# Mutating a minibinder against a bacterial VOC domain protein

The target was a bacterial VOC domain-containing protein, and the starting design was a 73-residue minibinder. All structures and binding effects described here were computed, not measured.

Target sequence: MDKKSDNPNVKGIKHMAFAVSDAEKALEAYARFLHVPANTEIIHFPKSGNKVALFHLGGIEYQLCQSTDPDGRFASWIKERGAEGLHHICYEVDDIDAALAHAQAQGASLRECKACKKTGSHAHPEGWVAFLDNDAGGIEIEFMQVYTPEQLKAYEESGAVAV

Starting design: DEEIERLARRFLRILAENGLGEAAQRGLSRRTIVKVLSENPEEARRMVARFERSGDPEKDLERLRRRIRFAFR

The two are predicted to dock like this:
């Protein structure tokens, strides 16, 4: 079967997610050296066990992510690496199905989304996403195809995206 | 949880009252808002109360959207 041989066009970076041990301390460090927006807050997700700072710098969303459970996603990642760091980058792509087909043809494995319990392309509120289970220089790769206005409306009306 | 459902409806009503109805509600199903508010009910109560007091509904909407962006990770 012919594979799509072209790498996806990356339209931009939707976000960069950092695994940190202490979201407050990490945010303070950024604020010492960079103009982090003054109203940036630590958002608590106690049910899912996370504390996160989200802010924009240079047009890119930064997510400083702390697991409050020592076995949580970001805490486990830090233990396995022995360090805090850039956990993943979410790249906006034109065609997530094509991006996944190409990545898998190049040997990629897919990671299950913890929030949705789905592997491969699946619907999130902003668009379709998928996670690669591959090390790209110590970084995980997420793809997102952002919805058109019509697709967004369909997502909201059905509770499930018509893909 | 009936309280969370009420808060979600209240949030959507405030958006509509401030002229942010259909345009601002794109990407904001009631189900999605309920999921996010359910993460932290005390924060949900504070957020809705602040939204009712606020003269900047677009800023409060963005606060909700940030939570949505992370809650589905």
């Amino acid at each position: 079967m012919d594979k799509k041989s072209d790498n996806p066009n990356v339209k931009g970076i939707k976000h960069m997610a950092f695994a940190v041990s202490d979201a407050e301390k990490a945010l303070e460090a950024y604020a010492r050296f960079l103009h982090v927006p003054a109203n940036t807050e630590i958002i608590h997700f106690p049910k899912s066990g996370n504390k996160v700072a989200l802010f924009h710098l240079g047009g890119i969303e930064y997510q400083l992510c702390q697991s409050t459970d020592p076995d949580g996603r970001f805490a486990s990642w830090i233990k396995e690496r022995g360090a805090e760091g850039l956990h993943h980058i979410c790249y906006e792509v034109d065609d997530i199905d094509a991006a996944l087909a190409h990545a898998q043809a190049q040997g990629a494995s897919l990671r299950e989304c913890k929030a949705c319990k789905k592997t491969g392309s699946h619907a999130h509120p902003e668009g379709w996403v998928a996670f690669l289970d591959n090390d790209a220089g110590g970084i995980e790769i997420e793809f997102m195809q952002v919805y058109t206005p019509e697709q967004l409306k369909a997502y909201e009306e059905s509770g499930a995206v018509a893909v | 949880d009936e309280e969370i459902e009420r808060l979600a409806r209240r949030f959507l009503r405030i958006l509509a009252e401030n002229g942010l109805g259909e345009a601002a509600q794109r990407g904001l199903s009631r189900r999605t808002i309920v999921k996010v508010l359910s993460e932290n009910p005390e924060e949900a109560r504070r957020m809705v109360a602040r939204f009712e007091r606020s003269g900047d509904p677009e800023k409060d909407l963005e606060r909700l959207r940030r939570r949505i962006r992370f809650a589905f990770r």

The binder's helix 5 and tail lay across the target's strands, near target Glu41, Ile43, Phe45, Val52 and Leu54. Binder helix 3 reached the target loops carrying Ser48, Pro125 and Gly159, while the loop before it met target Leu152 and Glu156.

Each mutant was compared with the parent, the best design up to that point. Target residues are labelled as such below, and all others belong to the binder.

## Helix 5 and the tail against the target's strands

The first mutant was Glu39→Lys/Phe70→Lys/Phe72→Leu. Glu39 had hydrogen-bonded to target Ser48, Phe70 had rested on target Phe45, Asn50, Val52 and Phe74, and Phe72 on target His124 and Pro125. The mutant ranked worse and could not be placed reliably. Reversing one charge and putting another on a hydrophobic patch were both plausible causes.

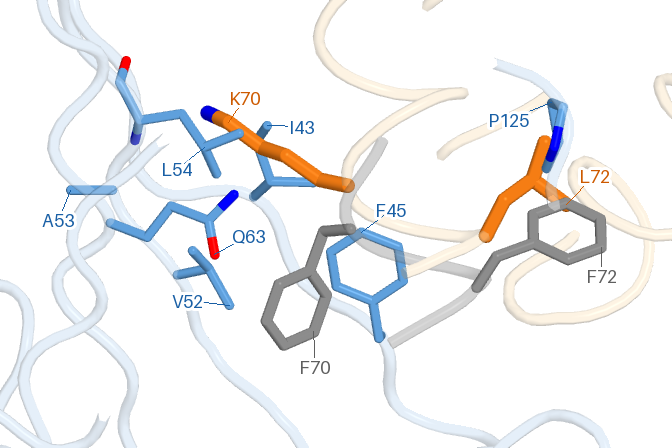
Phe70→Lys/Phe72→Leu overlaid on the parent's pose near target Phe45, Val52 and Pro125, with old side chains gray, new ones orange and target residues blue. Dashes in these pictures mark polar contacts in a single prediction; the text counts only contacts that most of the models share.

Glu39→Tyr/Arg63→Tyr/Arg67→Lys altered the same Ser48 partner and two arginines. Arg63 had only grazed target Glu41, whereas Arg67 had formed a salt bridge with it and lain along target Ile43 and Phe45. Predicted binding was weaker, with no dependable pose to show which change mattered.

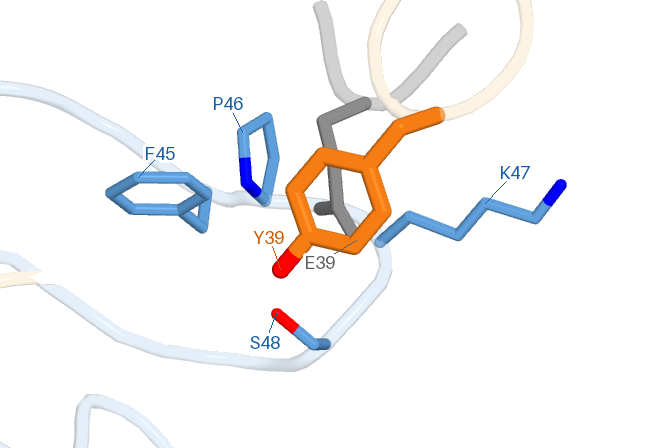
Glu39→Tyr overlaid on the parent's pose beside target Phe45, Lys47 and Ser48.

In Glu43→Leu/Arg66→Lys/Arg67→Tyr, Arg67 changed along with Glu43, which had brushed target His44, and Arg66, which had leaned on target Leu54. This too ranked worse, and its position was uncertain. Tyrosine could not form the salt bridge, which may have contributed.

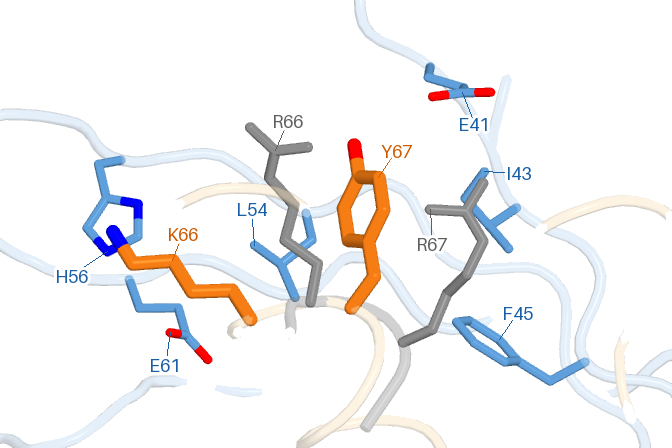
Arg66→Lys and Arg67→Tyr near target Glu41, Ile43 and Leu54.

Phe70→Val/Phe72→Trp/Arg73→Asn replaced both phenylalanines described above, plus the terminal arginine that had hydrogen-bonded to target His15. It ranked better and became the parent. Val70 sat on target Ile43, Phe45 and Val52, and Trp72 stayed against target His124 and Pro125. Asn73 hydrogen-bonded to target Gln63 and, through a backbone bond, to target Arg73. Removing a positive charge near that target arginine may have helped, though no change was isolated.

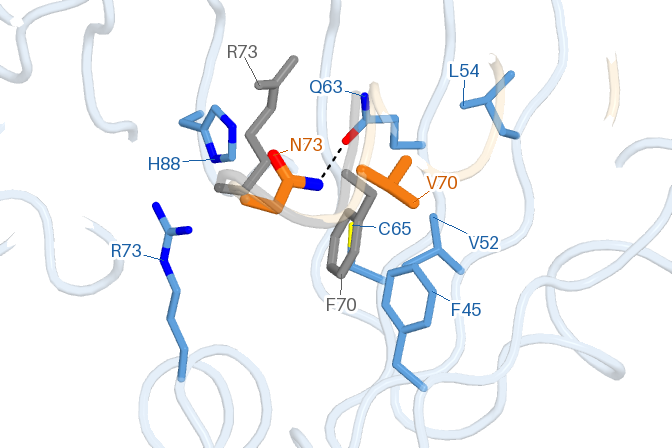
Phe70→Val and Arg73→Asn among target Phe45, Val52, Gln63 and Arg73.

## Helices 3 and 5 across the target's loops and strands

Thr32→Val/Lys35→Arg/Ala71→Leu came next. Thr32 had touched target Pro125 and Ala71 target Phe45, while Lys35 had no consistent partner. The mutant was predicted to bind much more weakly. No trustworthy complex emerged, so the cause stayed unclear.

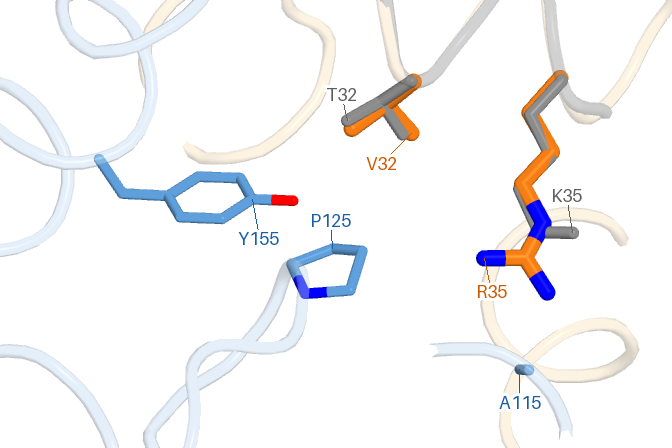
Thr32→Val and Lys35→Arg overlaid on the parent's pose near target Ala115, Pro125 and Tyr155.

Gln25→Val/Arg67→Val/Val70→Tyr changed a glutamine that had skimmed target Glu156, the arginine paired with target Glu41, and the valine on the hydrophobic patch. It ranked far worse and had no reliable placement. The loss of Arg67's charge was one suspect, and the tyrosine's hydroxyl on that patch another.

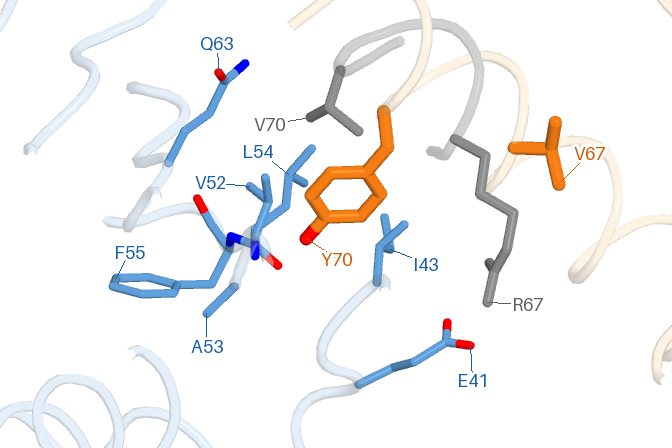
Arg67→Val and Val70→Tyr overlaid on the parent's pose near target Glu41, Ile43, Val52 and Leu54.

Before Thr32→Val/Asn40→Asp/Asp60→Glu, Thr32 had met target Pro125, Asn40 had touched target Pro46 and hydrogen-bonded to the backbone of target His44, and Asp60 had made no lasting contact. Tighter binding was predicted, and all three changes were carried forward. Val32 and Asp40 kept the proline contacts, but the His44 bond vanished and Glu60 found no partner. Valine may suit a proline ring better than polar threonine does, but the contacts did not explain the gain.

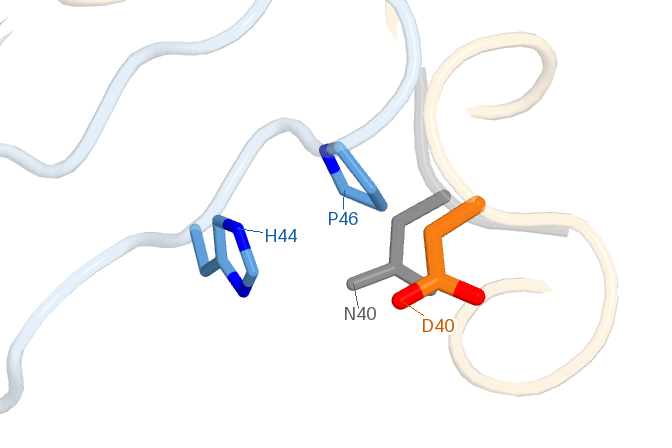
Asn40→Asp beside target His44 and Pro46.

Arg31→Thr shortened a residue that had lain against target Gly159 and hydrogen-bonded to its backbone. The result ranked worse. Thr31 still made that bond but rested on target Val161, and the backbone bond between Asn73 and target Arg73 disappeared. Arginine's longer reach may have suited this loop better.

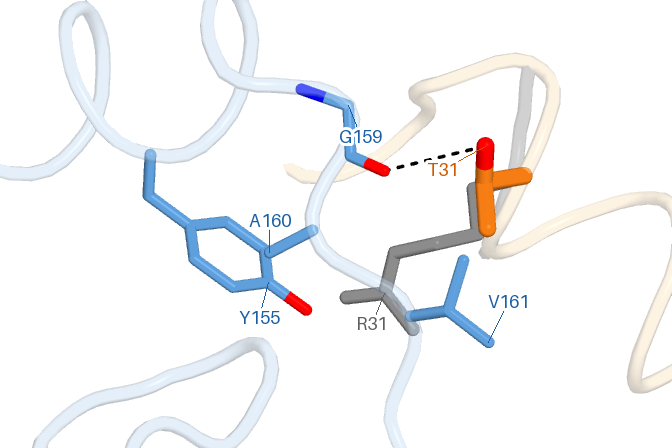
Arg31→Thr near target Gly159, Ala160 and Val161.

Arg67→Gln removed the charge facing target Glu41, with no accompanying change. The mutant was predicted to bind more weakly. Gln67 still covered target Ile43 and Phe45 but made no salt bridge, suggesting that packing alone was not enough here.

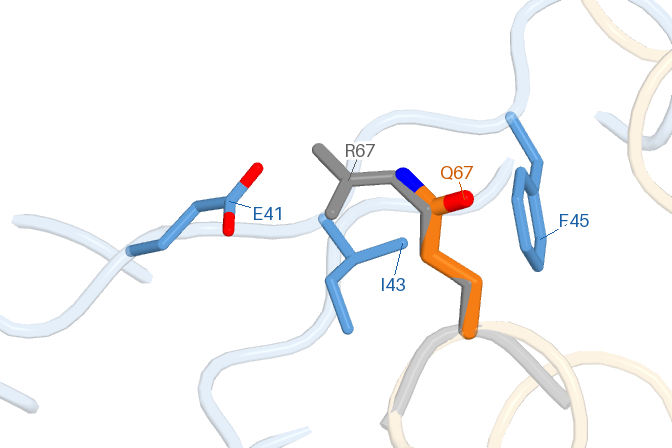
Arg67→Gln with target Glu41, Ile43 and Phe45.

Lys35→Arg, on its own, exchanged a residue that now lightly touched target Ala115. The ranking was essentially unchanged, and the parent stayed. Arg35 made the same faint contact, so the larger charged group apparently found little to do. Elsewhere, Arg31 lost its bond to target Gly159.

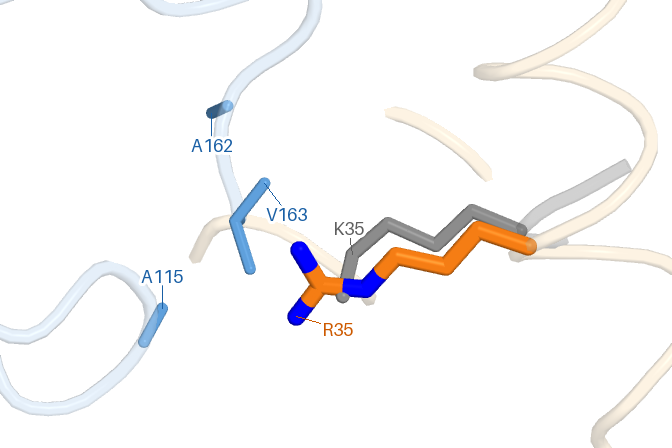
Lys35→Arg near target Ala115, Ala162 and Val163.

Ala71→Leu enlarged the side chain facing target Phe45. This mutant ranked better and took over as parent. Leu71 lay on the same ring, probably covering more of its nonpolar face. Val70 also reached target Leu54, and Asn73 gained a hydrogen bond to target Arg73.

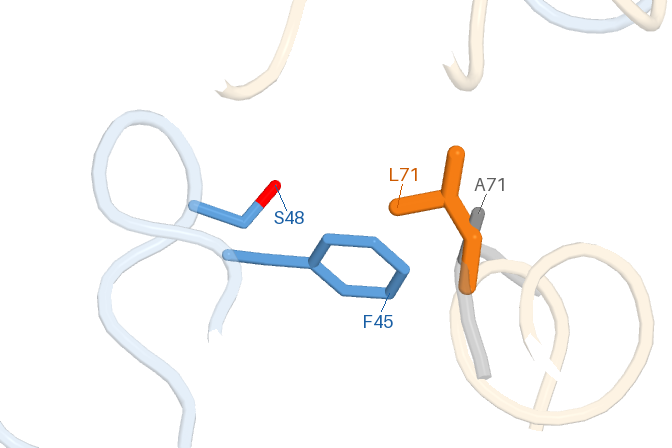
Ala71→Leu beside target Phe45 and Ser48.

## The tail and the contacts around target Glu41 and Ser48

Trp72→Phe/Asn73→Arg restored the original tail. Trp72 had touched target His124, Pro125 and Ala162, and Asn73 had hydrogen-bonded to target Gln63, Arg73 and His88. Predicted binding weakened. Phe72 kept most of the tryptophan's contacts, whereas binder Arg73 lost those hydrogen bonds and sat close to target Arg73. Repulsion between the arginines seemed the likelier cause, although the smaller ring could have contributed.

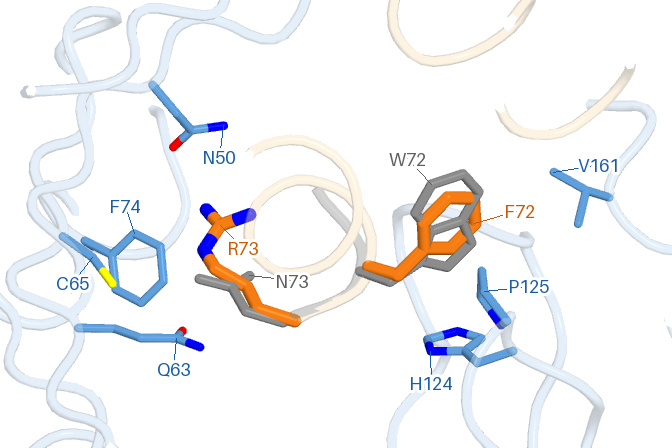
Trp72→Phe and Asn73→Arg near target Gln63, Phe74, His124 and Pro125.

Glu39→Thr changed a residue that had touched target Phe45 and hydrogen-bonded to the backbone of target Lys47 and Ser48, as well as the serine's side chain. The mutant ranked far worse. Thr39 retained only the Phe45 contact, and Arg67 lost its salt bridge. Threonine was probably too short, and lacked the carboxylate that could accept several bonds from the loop.

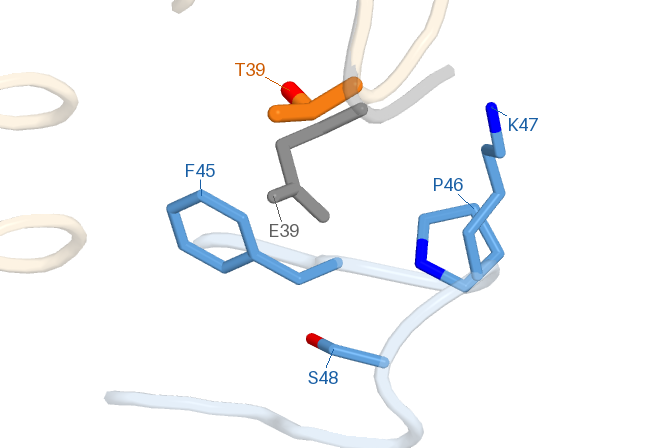
Glu39→Thr beside target Phe45, Lys47 and Ser48.

For Leu28→Gln/Arg63→Ser/Asn73→Leu, the old residues had respectively brushed target Glu156, formed a salt bridge with target Glu41, and hydrogen-bonded around target Gln63. It was predicted to bind more weakly. Gln28 made a backbone bond to target Glu156, Ser63 hardly reached target Glu41, and Leu73 settled against target Val52 and Gln63. Losing asparagine's side-chain hydrogen bonds may have been costly, but the effects could not be separated.

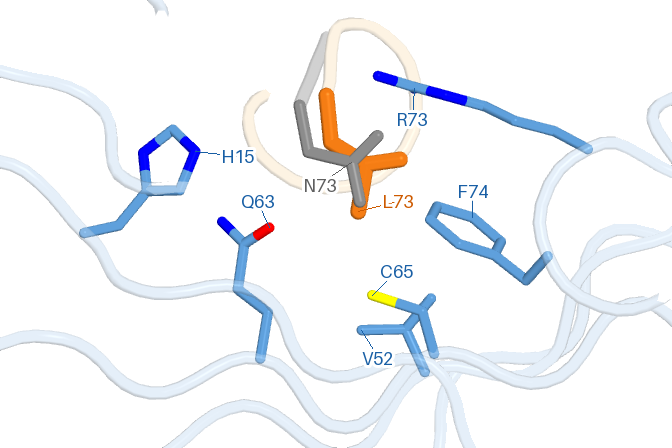
Asn73→Leu among target His15, Val52, Gln63 and Arg73.

Arg67→Val, now made singly, again replaced the residue that bridged to target Glu41 and covered target Ile43 and Phe45. Its ranking was far worse. Val67 kept the nonpolar contacts, but both it and Arg66 were left without a salt bridge to target Glu41, and Trp72 lost its backbone bond to target His124. As with glutamine, the missing charge was the likely problem, perhaps compounded by valine's short reach and poor fit in helices.

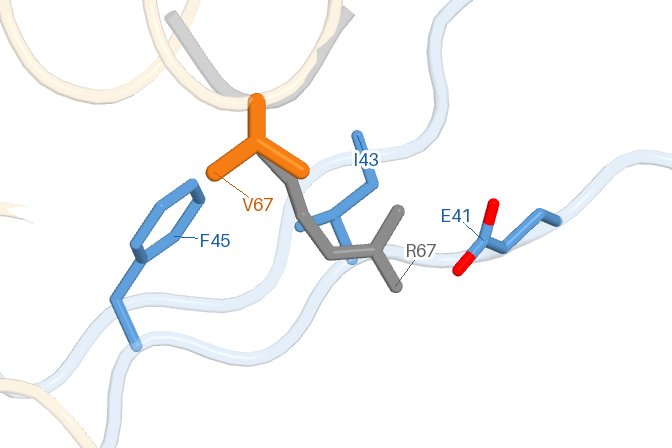
Arg67→Val with target Glu41, Ile43 and Phe45.

## Helices 5 and 3 beside the target's loops

Ile68→Arg/Leu71→Phe changed the residues resting on target Pro125 and Phe45, respectively. The pair ranked worse. Both contacts persisted, and Arg68 and Arg69 even gained salt bridges to target Glu126. However, Arg69 came close to the like charge of target Lys14, and Glu39 lost a backbone bond to target Lys47. The bulkier side chains may have disturbed the fit.

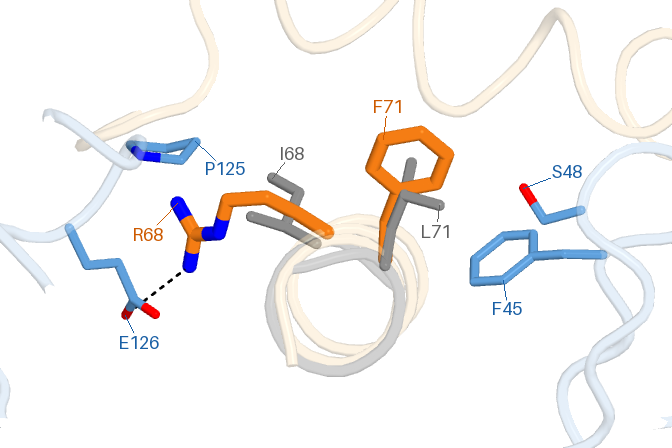
Ile68→Arg and Leu71→Phe near target Phe45, Pro125 and Glu126.

Lys35→Arg/Arg63→Leu replaced a lysine now lying on target Val163 and an arginine paired with target Glu41. The mutant was predicted to bind more tightly and became the parent. Arg35 kept its contact and added a hydrogen bond to target Ser48, while Arg31 gained contacts with target Val161 and Val163. These may have outweighed the salt bridges to target Glu41 lost at positions 63 and 66. Lys35→Arg alone had been neutral in an earlier parent, so neither change could be credited separately. Val32, Arg35 and Leu71, which had fared poorly together before, were now all present, suggesting that their effect depended on the surrounding sequence.

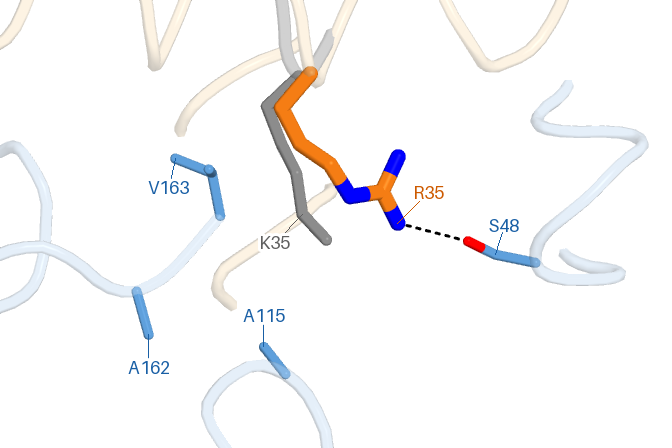
Lys35→Arg near target Ser48, Ala115 and Val163.

Glu39→Met put a similarly long but nonpolar side chain where glutamate had hydrogen-bonded to target Lys47 and Ser48. Much weaker binding was predicted, and no convincing pose was found. Length without the carboxylate was apparently insufficient.

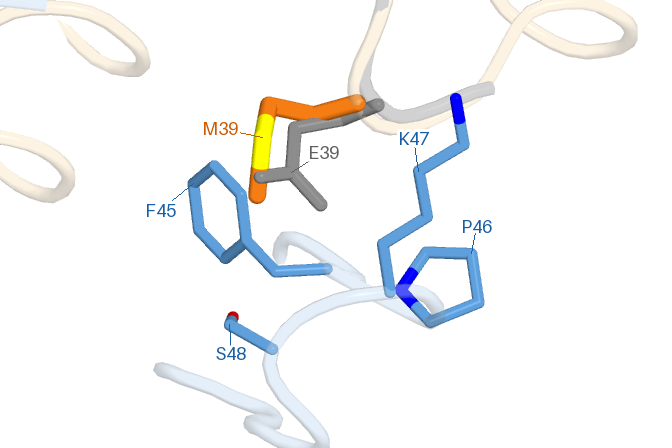
Glu39→Met beside target Phe45, Pro46, Lys47 and Ser48.

## What this target wants from a binder

The best design was the Lys35→Arg/Arg63→Leu mutant, which ranked far better than the start and had a confidently predicted interface. It also carried Thr32→Val, Asn40→Asp, Asp60→Glu, Phe70→Val, Ala71→Leu, Phe72→Trp and Arg73→Asn.

Final design: DEEIERLARRFLRILAENGLGEAAQRGLSRRVIVRVLSEDPEEARRMVARFERSGDPEKELELLRRRIRVLWN

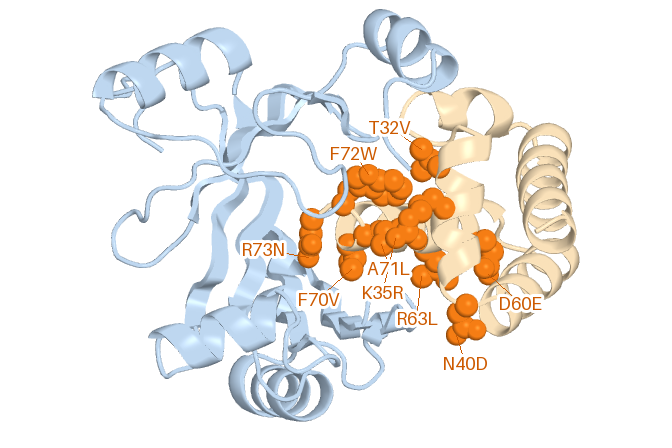
The final complex, with the target pale blue, the binder pale orange and side chains that differ from the start as orange spheres.

The predictions most clearly favored two charged anchors: Glu39, hydrogen-bonding to the target's Lys47–Ser48 loop, and Arg67, pairing with target Glu41 while covering target Ile43 and Phe45. Every mutant that replaced either ranked worse. Arg63's salt bridge to the same glutamate appeared dispensable.

On the target's hydrophobic patch, the predictions favored medium-sized aliphatic residues, with Leu71 on target Phe45 and, on less direct evidence, Val70 across target Ile43, Phe45, Val52 and Leu54. Val32, Ile68 and Trp72 supplied nonpolar contact around target Pro125. Arginine was preferred to threonine at position 31, beside target Gly159, and neutral, polar Asn73 suited target Gln63 and Arg73.

The predictions argued against removing either anchor's charge and, more tentatively, against lysine or tyrosine at position 70 and arginine or leucine at position 73. Extra salt bridges did not by themselves ensure tighter predicted binding.